Binder design against an ArnR1-like winged helix-turn-helix protein

A tyrosine on one of the target's helices lies at the heart of this site, with a cluster of basic residues beside it and a loop bearing aspartate and phenylalanine nearby. The target is an ArnR1-like winged helix-turn-helix domain-containing protein from Nitrososphaerota, and its partner is a 71-residue minibinder.

Target sequence: MSERWSPEDNETLWPWLLRGIYEMKGGVVGRTVLMTNVVEYIKAKNYWGNELELEKYLRINAGDSYRRNLYKITRWMIDRGFLRNHADFHEVSITRQGINMLGKHFPEFQ

Starting binder sequence: SHRPLTPADPEDFADMAAFLARMGATADEIRRDLAAQARELGVSLEDVLRDLRDNAPALRQYPAIRELLSQ

The binder's first helix lies against target Leu70, Tyr71, Asp88, Phe89 and His90, while its second faces target Arg67, Arg68 and Lys72. Each design makes one substitution in the best design so far and is compared with it. All structures and binding changes here are computed, and none is confirmed by experiment.

1. What would you expect with tryptophan in place of Phe19, in the binder's first helix? Prediction: Expect much weaker binding. Phe19 rests against target Leu70, Tyr71, Phe89 and His90, whereas the tryptophan design has no reliable bound structure. The larger ring may be hard to accommodate among these side chains.

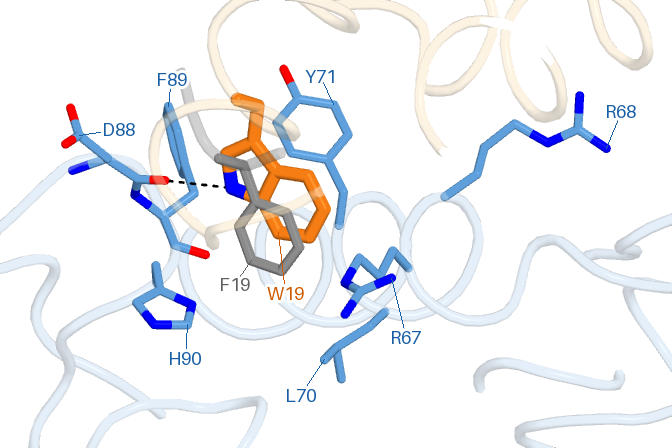
Tryptophan (orange) in place of binder Phe19 (gray), with target residues in blue, including Leu70, Tyr71, Phe89 and His90. Throughout, dashed lines are the polar contacts of just the one model drawn; the text follows the consensus of the predictions, so the two can differ.

2. Will alanine in place of Met16, in the first helix, let the binder engage the target more strongly? Prediction: No, far less strongly. Methionine lies against target Arg68 and Tyr71, and with alanine the binder cannot be placed with confidence. A methyl group is probably too short to cover the tyrosine ring.

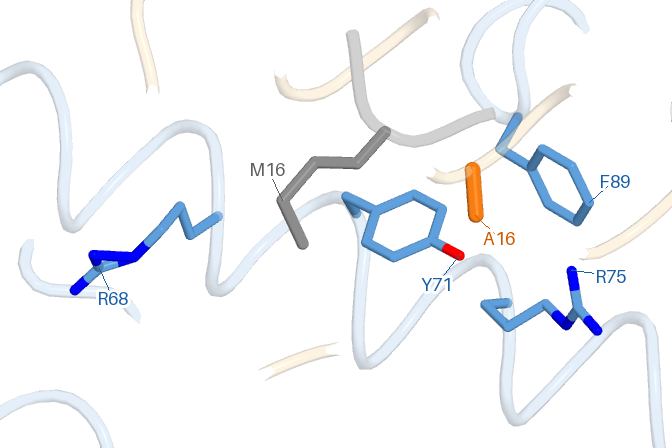
Alanine in place of binder Met16, with target Arg68 and Tyr71.

3. Tighter or looser binding with tyrosine in place of Gln37, in the binder's second helix? Prediction: Looser. Glutamine hydrogen-bonds to target Arg68 and Lys72, but tyrosine only leans on Lys72. Binder Glu40 also loses its salt bridge to Arg68, although binder Asp33 gains one. A bulky neutral ring seems a poor exchange for polar contacts with this basic patch.

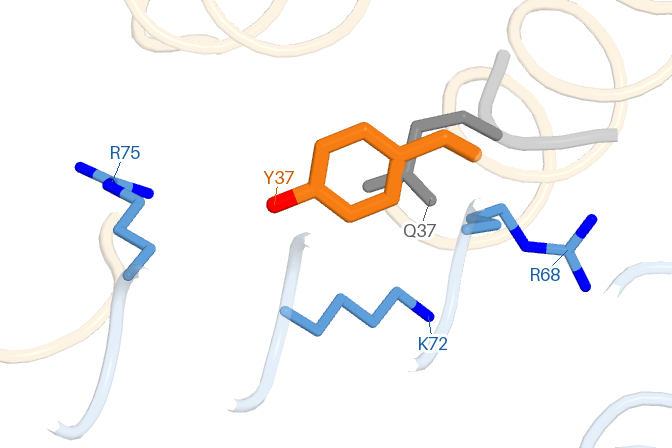
Tyrosine in place of binder Gln37, with target Arg68, Lys72 and Arg75.

4. What would you expect with arginine in place of Ala18, in the binder's first helix? Prediction: Expect roughly unchanged binding. Alanine touches target Asp88, and arginine keeps that contact and adds a salt bridge. Binder Arg22 already pairs with Asp88, so another positive partner may add little. The substitution is not kept.

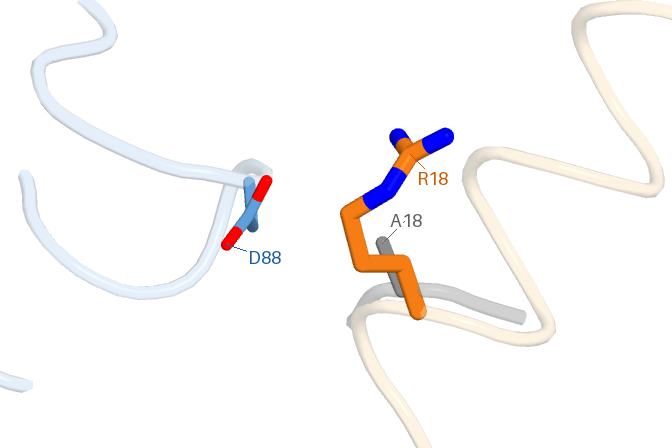
Arginine in place of binder Ala18, with target Asp88.

5. Will isoleucine in place of Asp12, in the first helix, let the binder engage the target more strongly? Prediction: No, less strongly. Aspartate hydrogen-bonds to target Tyr71 and forms a salt bridge with target Arg75. Isoleucine can do neither and only grazes Tyr71. These losses apparently outweigh new packing by binder Met23 against target Thr36 and His90.

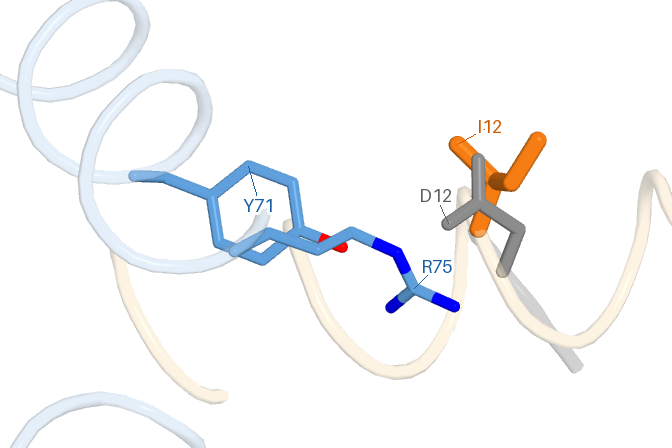
Isoleucine in place of binder Asp12, with target Tyr71 and Arg75.

6. Tighter or looser binding with proline in place of His2, in the binder's opening loop? Prediction: Neither, really. Histidine just brushes target Asp79, and proline makes no lasting contact. The position probably lies too far toward the edge to matter much, and histidine stays.

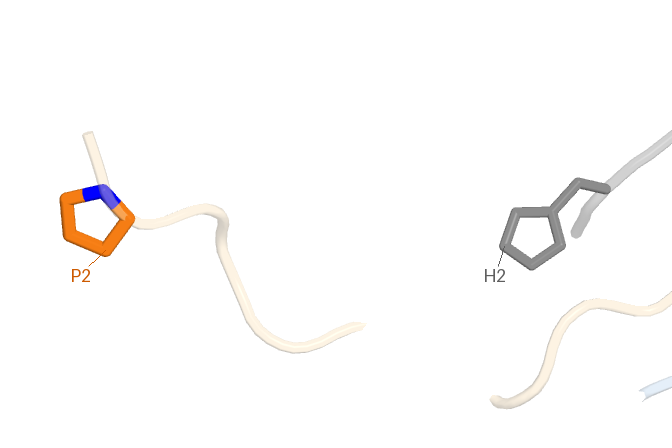
Proline in place of binder His2, with the old binder overlaid on the new pose.

7. What would you expect with glutamine in place of Ala36, in the binder's second helix? Prediction: Expect weaker binding, likely. Either side chain sits against target Arg68, so the contacts do not explain the difference. Glutamine may simply bring extra bulk and flexibility for no return.

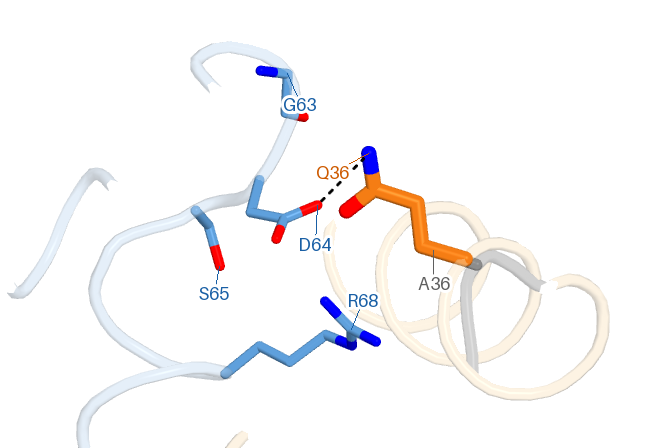
Glutamine in place of binder Ala36, with target Asp64, Ser65 and Arg68.

8. Will lysine in place of Phe19, in the first helix, let the binder engage the target more strongly? Prediction: No, far less strongly. The ring that meets target Leu70, Tyr71, Phe89 and His90 is gone, and no dependable complex emerges. Lysine lacks a broad nonpolar face, and burying its charge here is presumably costly.

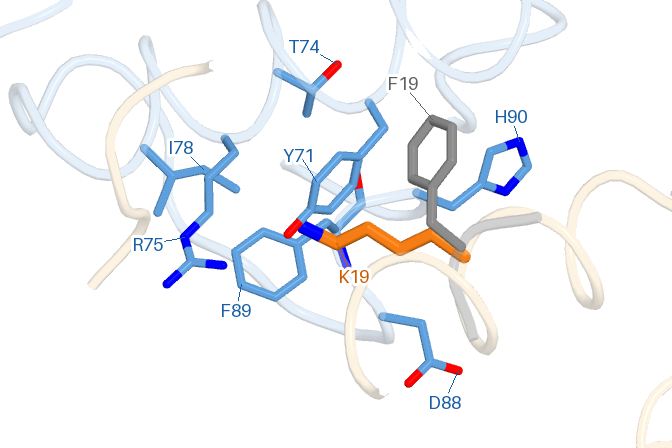
Lysine in place of binder Phe19, overlaid on the earlier pose, with target Tyr71, Phe89 and His90.

9. Tighter or looser binding with aspartate in place of Met23, in the binder's first helix? Prediction: Looser. Methionine nestles against target Tyr66, Arg67 and Leu70. Aspartate gives up Tyr66 and Leu70, hydrogen-bonds to target Thr36 and His90, and forms a salt bridge with Arg67. Meanwhile, binder Arg22 shifts its packing from target His90 to Ala87. The new polar bonds probably cannot repay the lost nonpolar contact and the cost of stripping water from a carboxylate.

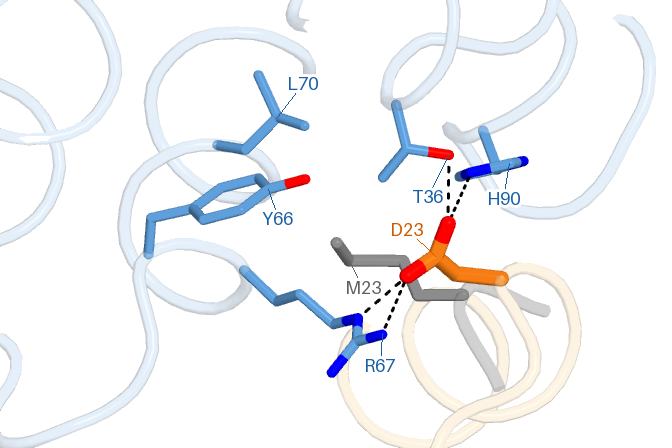
Aspartate in place of binder Met23, with target Thr36, Tyr66, Arg67, Leu70 and His90.

10. What would you expect with tryptophan in place of Ala25, in the loop after the binder's first helix? Prediction: Expect much weaker binding. Alanine tucks against target Arg67, while the tryptophan design finds no convincing position on the target. The large ring may crowd an arginine already surrounded by binder side chains.

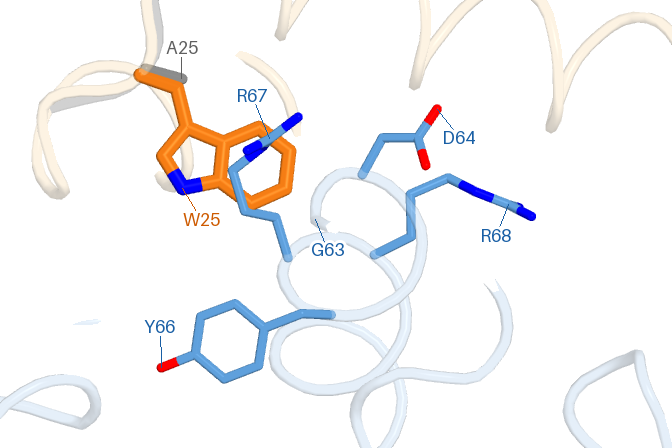
Tryptophan in place of binder Ala25, overlaid on the earlier pose, with target Asp64, Tyr66 and Arg67.

11. Will glycine in place of Met16, in the first helix, let the binder engage the target more strongly? Prediction: No, far less strongly. Glycine has no side chain to take over methionine's contacts with target Arg68 and Tyr71, and the binder's placement becomes uncertain. Glycine may also loosen the helix, but helix-friendly alanine fares badly too, which points to lost packing as the shared cause.

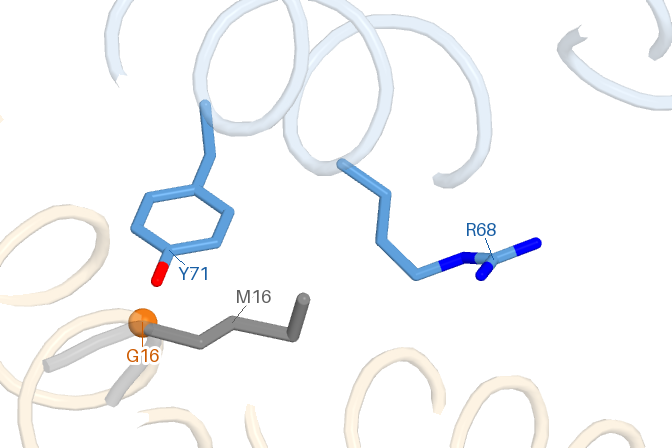
Glycine in place of binder Met16, overlaid on the earlier pose, with target Arg68 and Tyr71.

12. Tighter or looser binding with glutamate in place of Gln37, in the binder's second helix? Prediction: Tighter. Hydrogen bonds to target Arg68 and Lys72 become salt bridges, though binder Asp12 loses its hydrogen bond to target Tyr71. Glutamate keeps glutamine's reach and adds a complementary charge, which likely explains the gain. This becomes the best design so far, and Glu37 is carried forward.

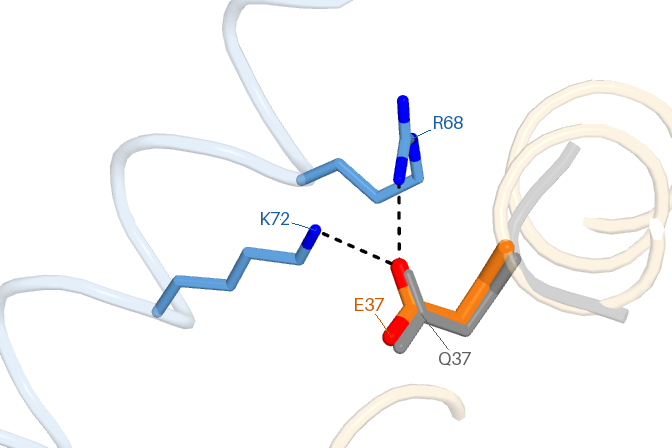
Glutamate in place of binder Gln37, with target Arg68 and Lys72.

13. What would you expect with tryptophan in place of Phe19, now that the binder carries Glu37? Prediction: Expect much weaker binding. Tryptophan keeps phenylalanine's partners, reaches target Met35 and Thr74, and hydrogen-bonds to the backbone of target Arg67. Binder Met23 and Ala25 also gain contacts with Arg67. However, binder Ala18 leaves target Asp88, binder Arg22 loses its salt bridge to target Glu91, and Met23 leaves target Tyr66. The larger ring may win its own contacts by unsettling the rest of the first helix.

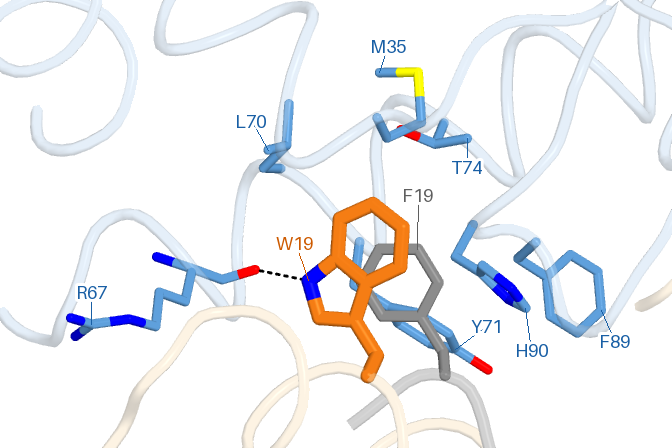
Tryptophan in place of binder Phe19, with target Met35, Arg67, Tyr71, Thr74 and Phe89.

14. Will asparagine in place of Asp33, in the second helix, let the binder engage the target more strongly? Prediction: No, far less strongly. Aspartate forms a salt bridge with target Arg67, and the asparagine design yields no trustworthy bound arrangement. Since the side chains are similar in size, the missing charge is the likely cause.

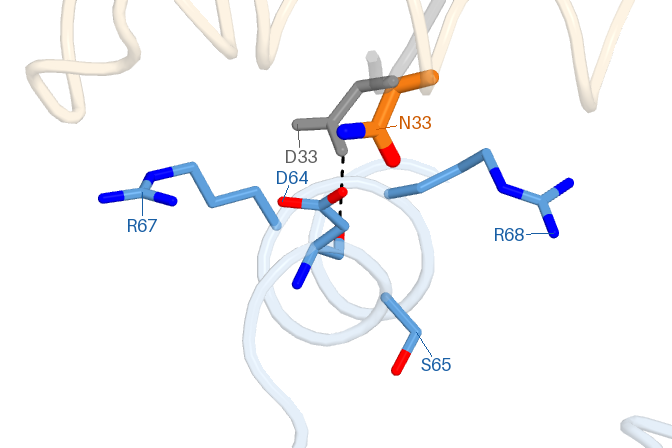
Asparagine in place of binder Asp33, with target Ser65, Arg67 and Arg68.

15. Tighter or looser binding with tryptophan in place of Glu37, in the binder's second helix? Prediction: Much looser. Tryptophan cannot reproduce the salt bridges to target Arg68 and Lys72, and how the binder would sit is unclear. Together with the tyrosine result, this suggests that aromatic bulk suits the position poorly.

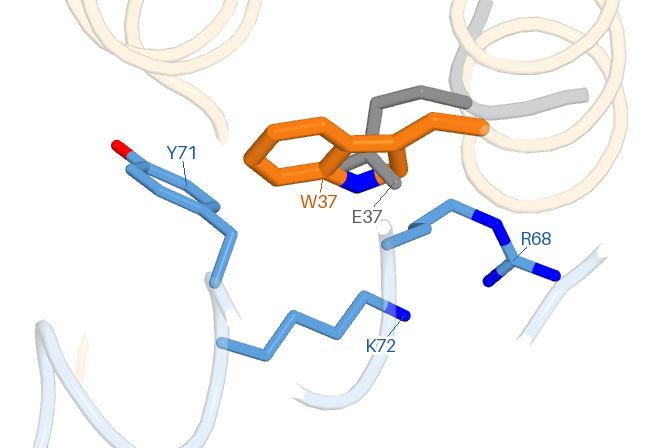
Tryptophan in place of binder Glu37, with target Arg68, Tyr71 and Lys72.

16. What would you expect with asparagine in place of Glu40, in the binder's second helix? Prediction: Expect much weaker binding. Glutamate forms salt bridges with target Arg68 and Lys72, whereas the shorter, neutral asparagine only skims target Arg4 and Arg68. Farther along the helix, target Arg67 loses its salt bridge with binder Asp33 and its packing with binder Glu29. Glu40 may therefore help hold the whole helix against the basic patch.

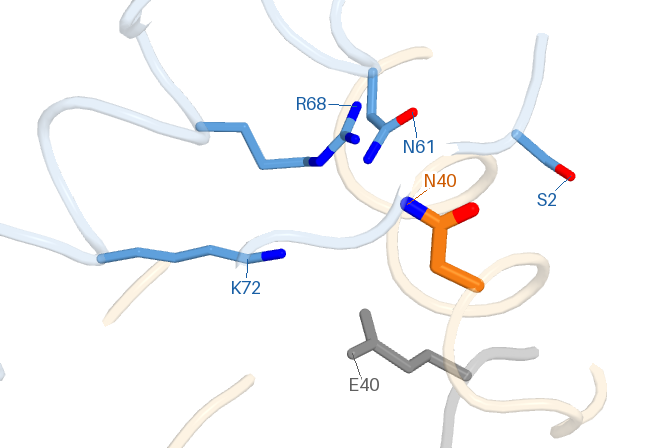
Asparagine in place of binder Glu40, with target Arg68 and Lys72.

17. Will arginine in place of Asp15, in the first helix, let the binder engage the target more strongly? Prediction: Yes, more strongly. Arginine gives up aspartate's salt bridge to target Arg75, stays against target Tyr71 and Phe89, and extends to target Asp88. Binder Asp12 regains its hydrogen bond to Tyr71, while some packing elsewhere is lost, including that of binder Met16 on target Arg68. A longer side chain with positive charge near Asp88 may suit this spot better, although it forms no salt bridge there. Arg15 joins Glu37 in the best design so far.

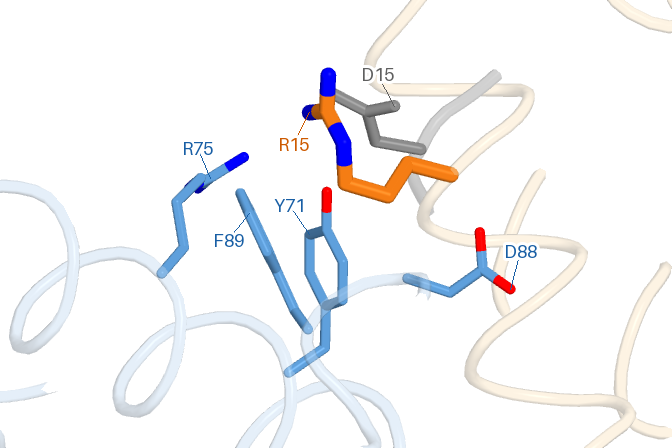
Arginine in place of binder Asp15, with target Tyr71, Arg75, Asp88 and Phe89.

18. Tighter or looser binding with arginine in place of Met23, in the binder's first helix? Prediction: Much looser. Methionine now fits among target Thr36, Tyr66, Arg67, Leu70 and His90, and arginine leaves the complex without a well-defined arrangement. Since aspartate also does worse, this recess seems to prefer a nonpolar side chain to a charge of either sign.

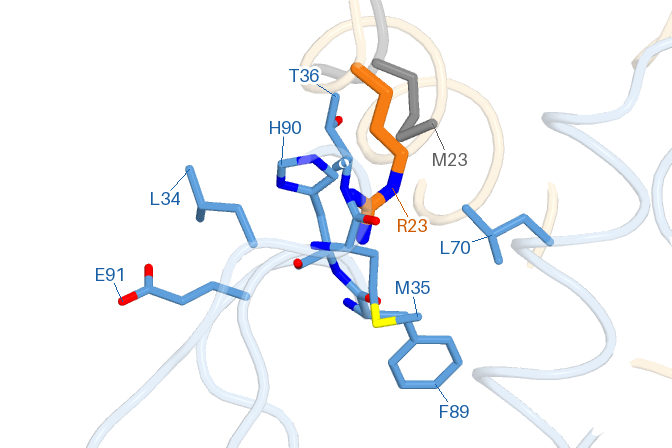
Arginine in place of binder Met23, overlaid on the earlier pose, with target Thr36, Leu70 and His90.

The best design overall has arginine in place of Asp15 and glutamate in place of Gln37. It is predicted to bind far better than the starting binder, and its interface is modelled with confidence.

Final binder sequence: SHRPLTPADPEDFARMAAFLARMGATADEIRRDLAAEARELGVSLEDVLRDLRDNAPALRQYPAIRELLSQ

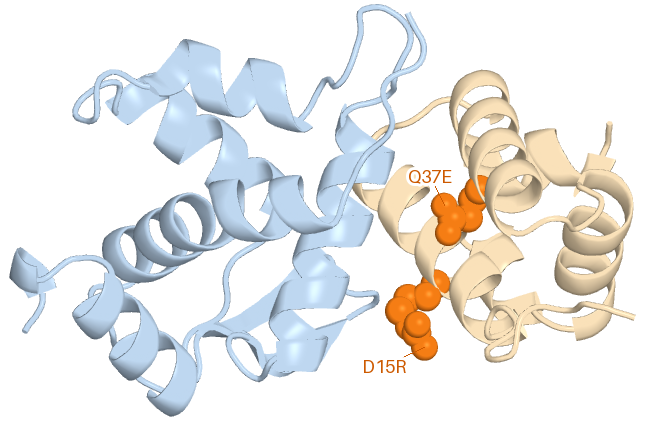
The final complex, with the target pale blue, the binder pale orange and the substituted side chains, Arg15 and Glu37, as orange spheres.

On the binder's first helix, the predictions favor a nonpolar core: Met16 against target Tyr71, Phe19 among target Leu70, Tyr71, Phe89 and His90, and Met23 beside target Tyr66 and Leu70. Next to that core, they favor aspartate at binder position 12 to meet target Tyr71 and Arg75, and arginine at position 15 to reach target Asp88 and Phe89. On the second helix they favor acids, with Glu37 and Glu40 paired to target Arg68 and Lys72. Binder Asp33 is also preferred to its amide, though in the final model it meets target Ser65 and Arg68 rather than Arg67.

The predictions argue against shrinking binder Met16, enlarging Phe19, placing a charge at position 19 or 23, and neutralizing the acids at positions 12, 33, 37 and 40. They also favor keeping alanine over the larger residues tried at binder positions 25 and 36, where the target's arginines lie close.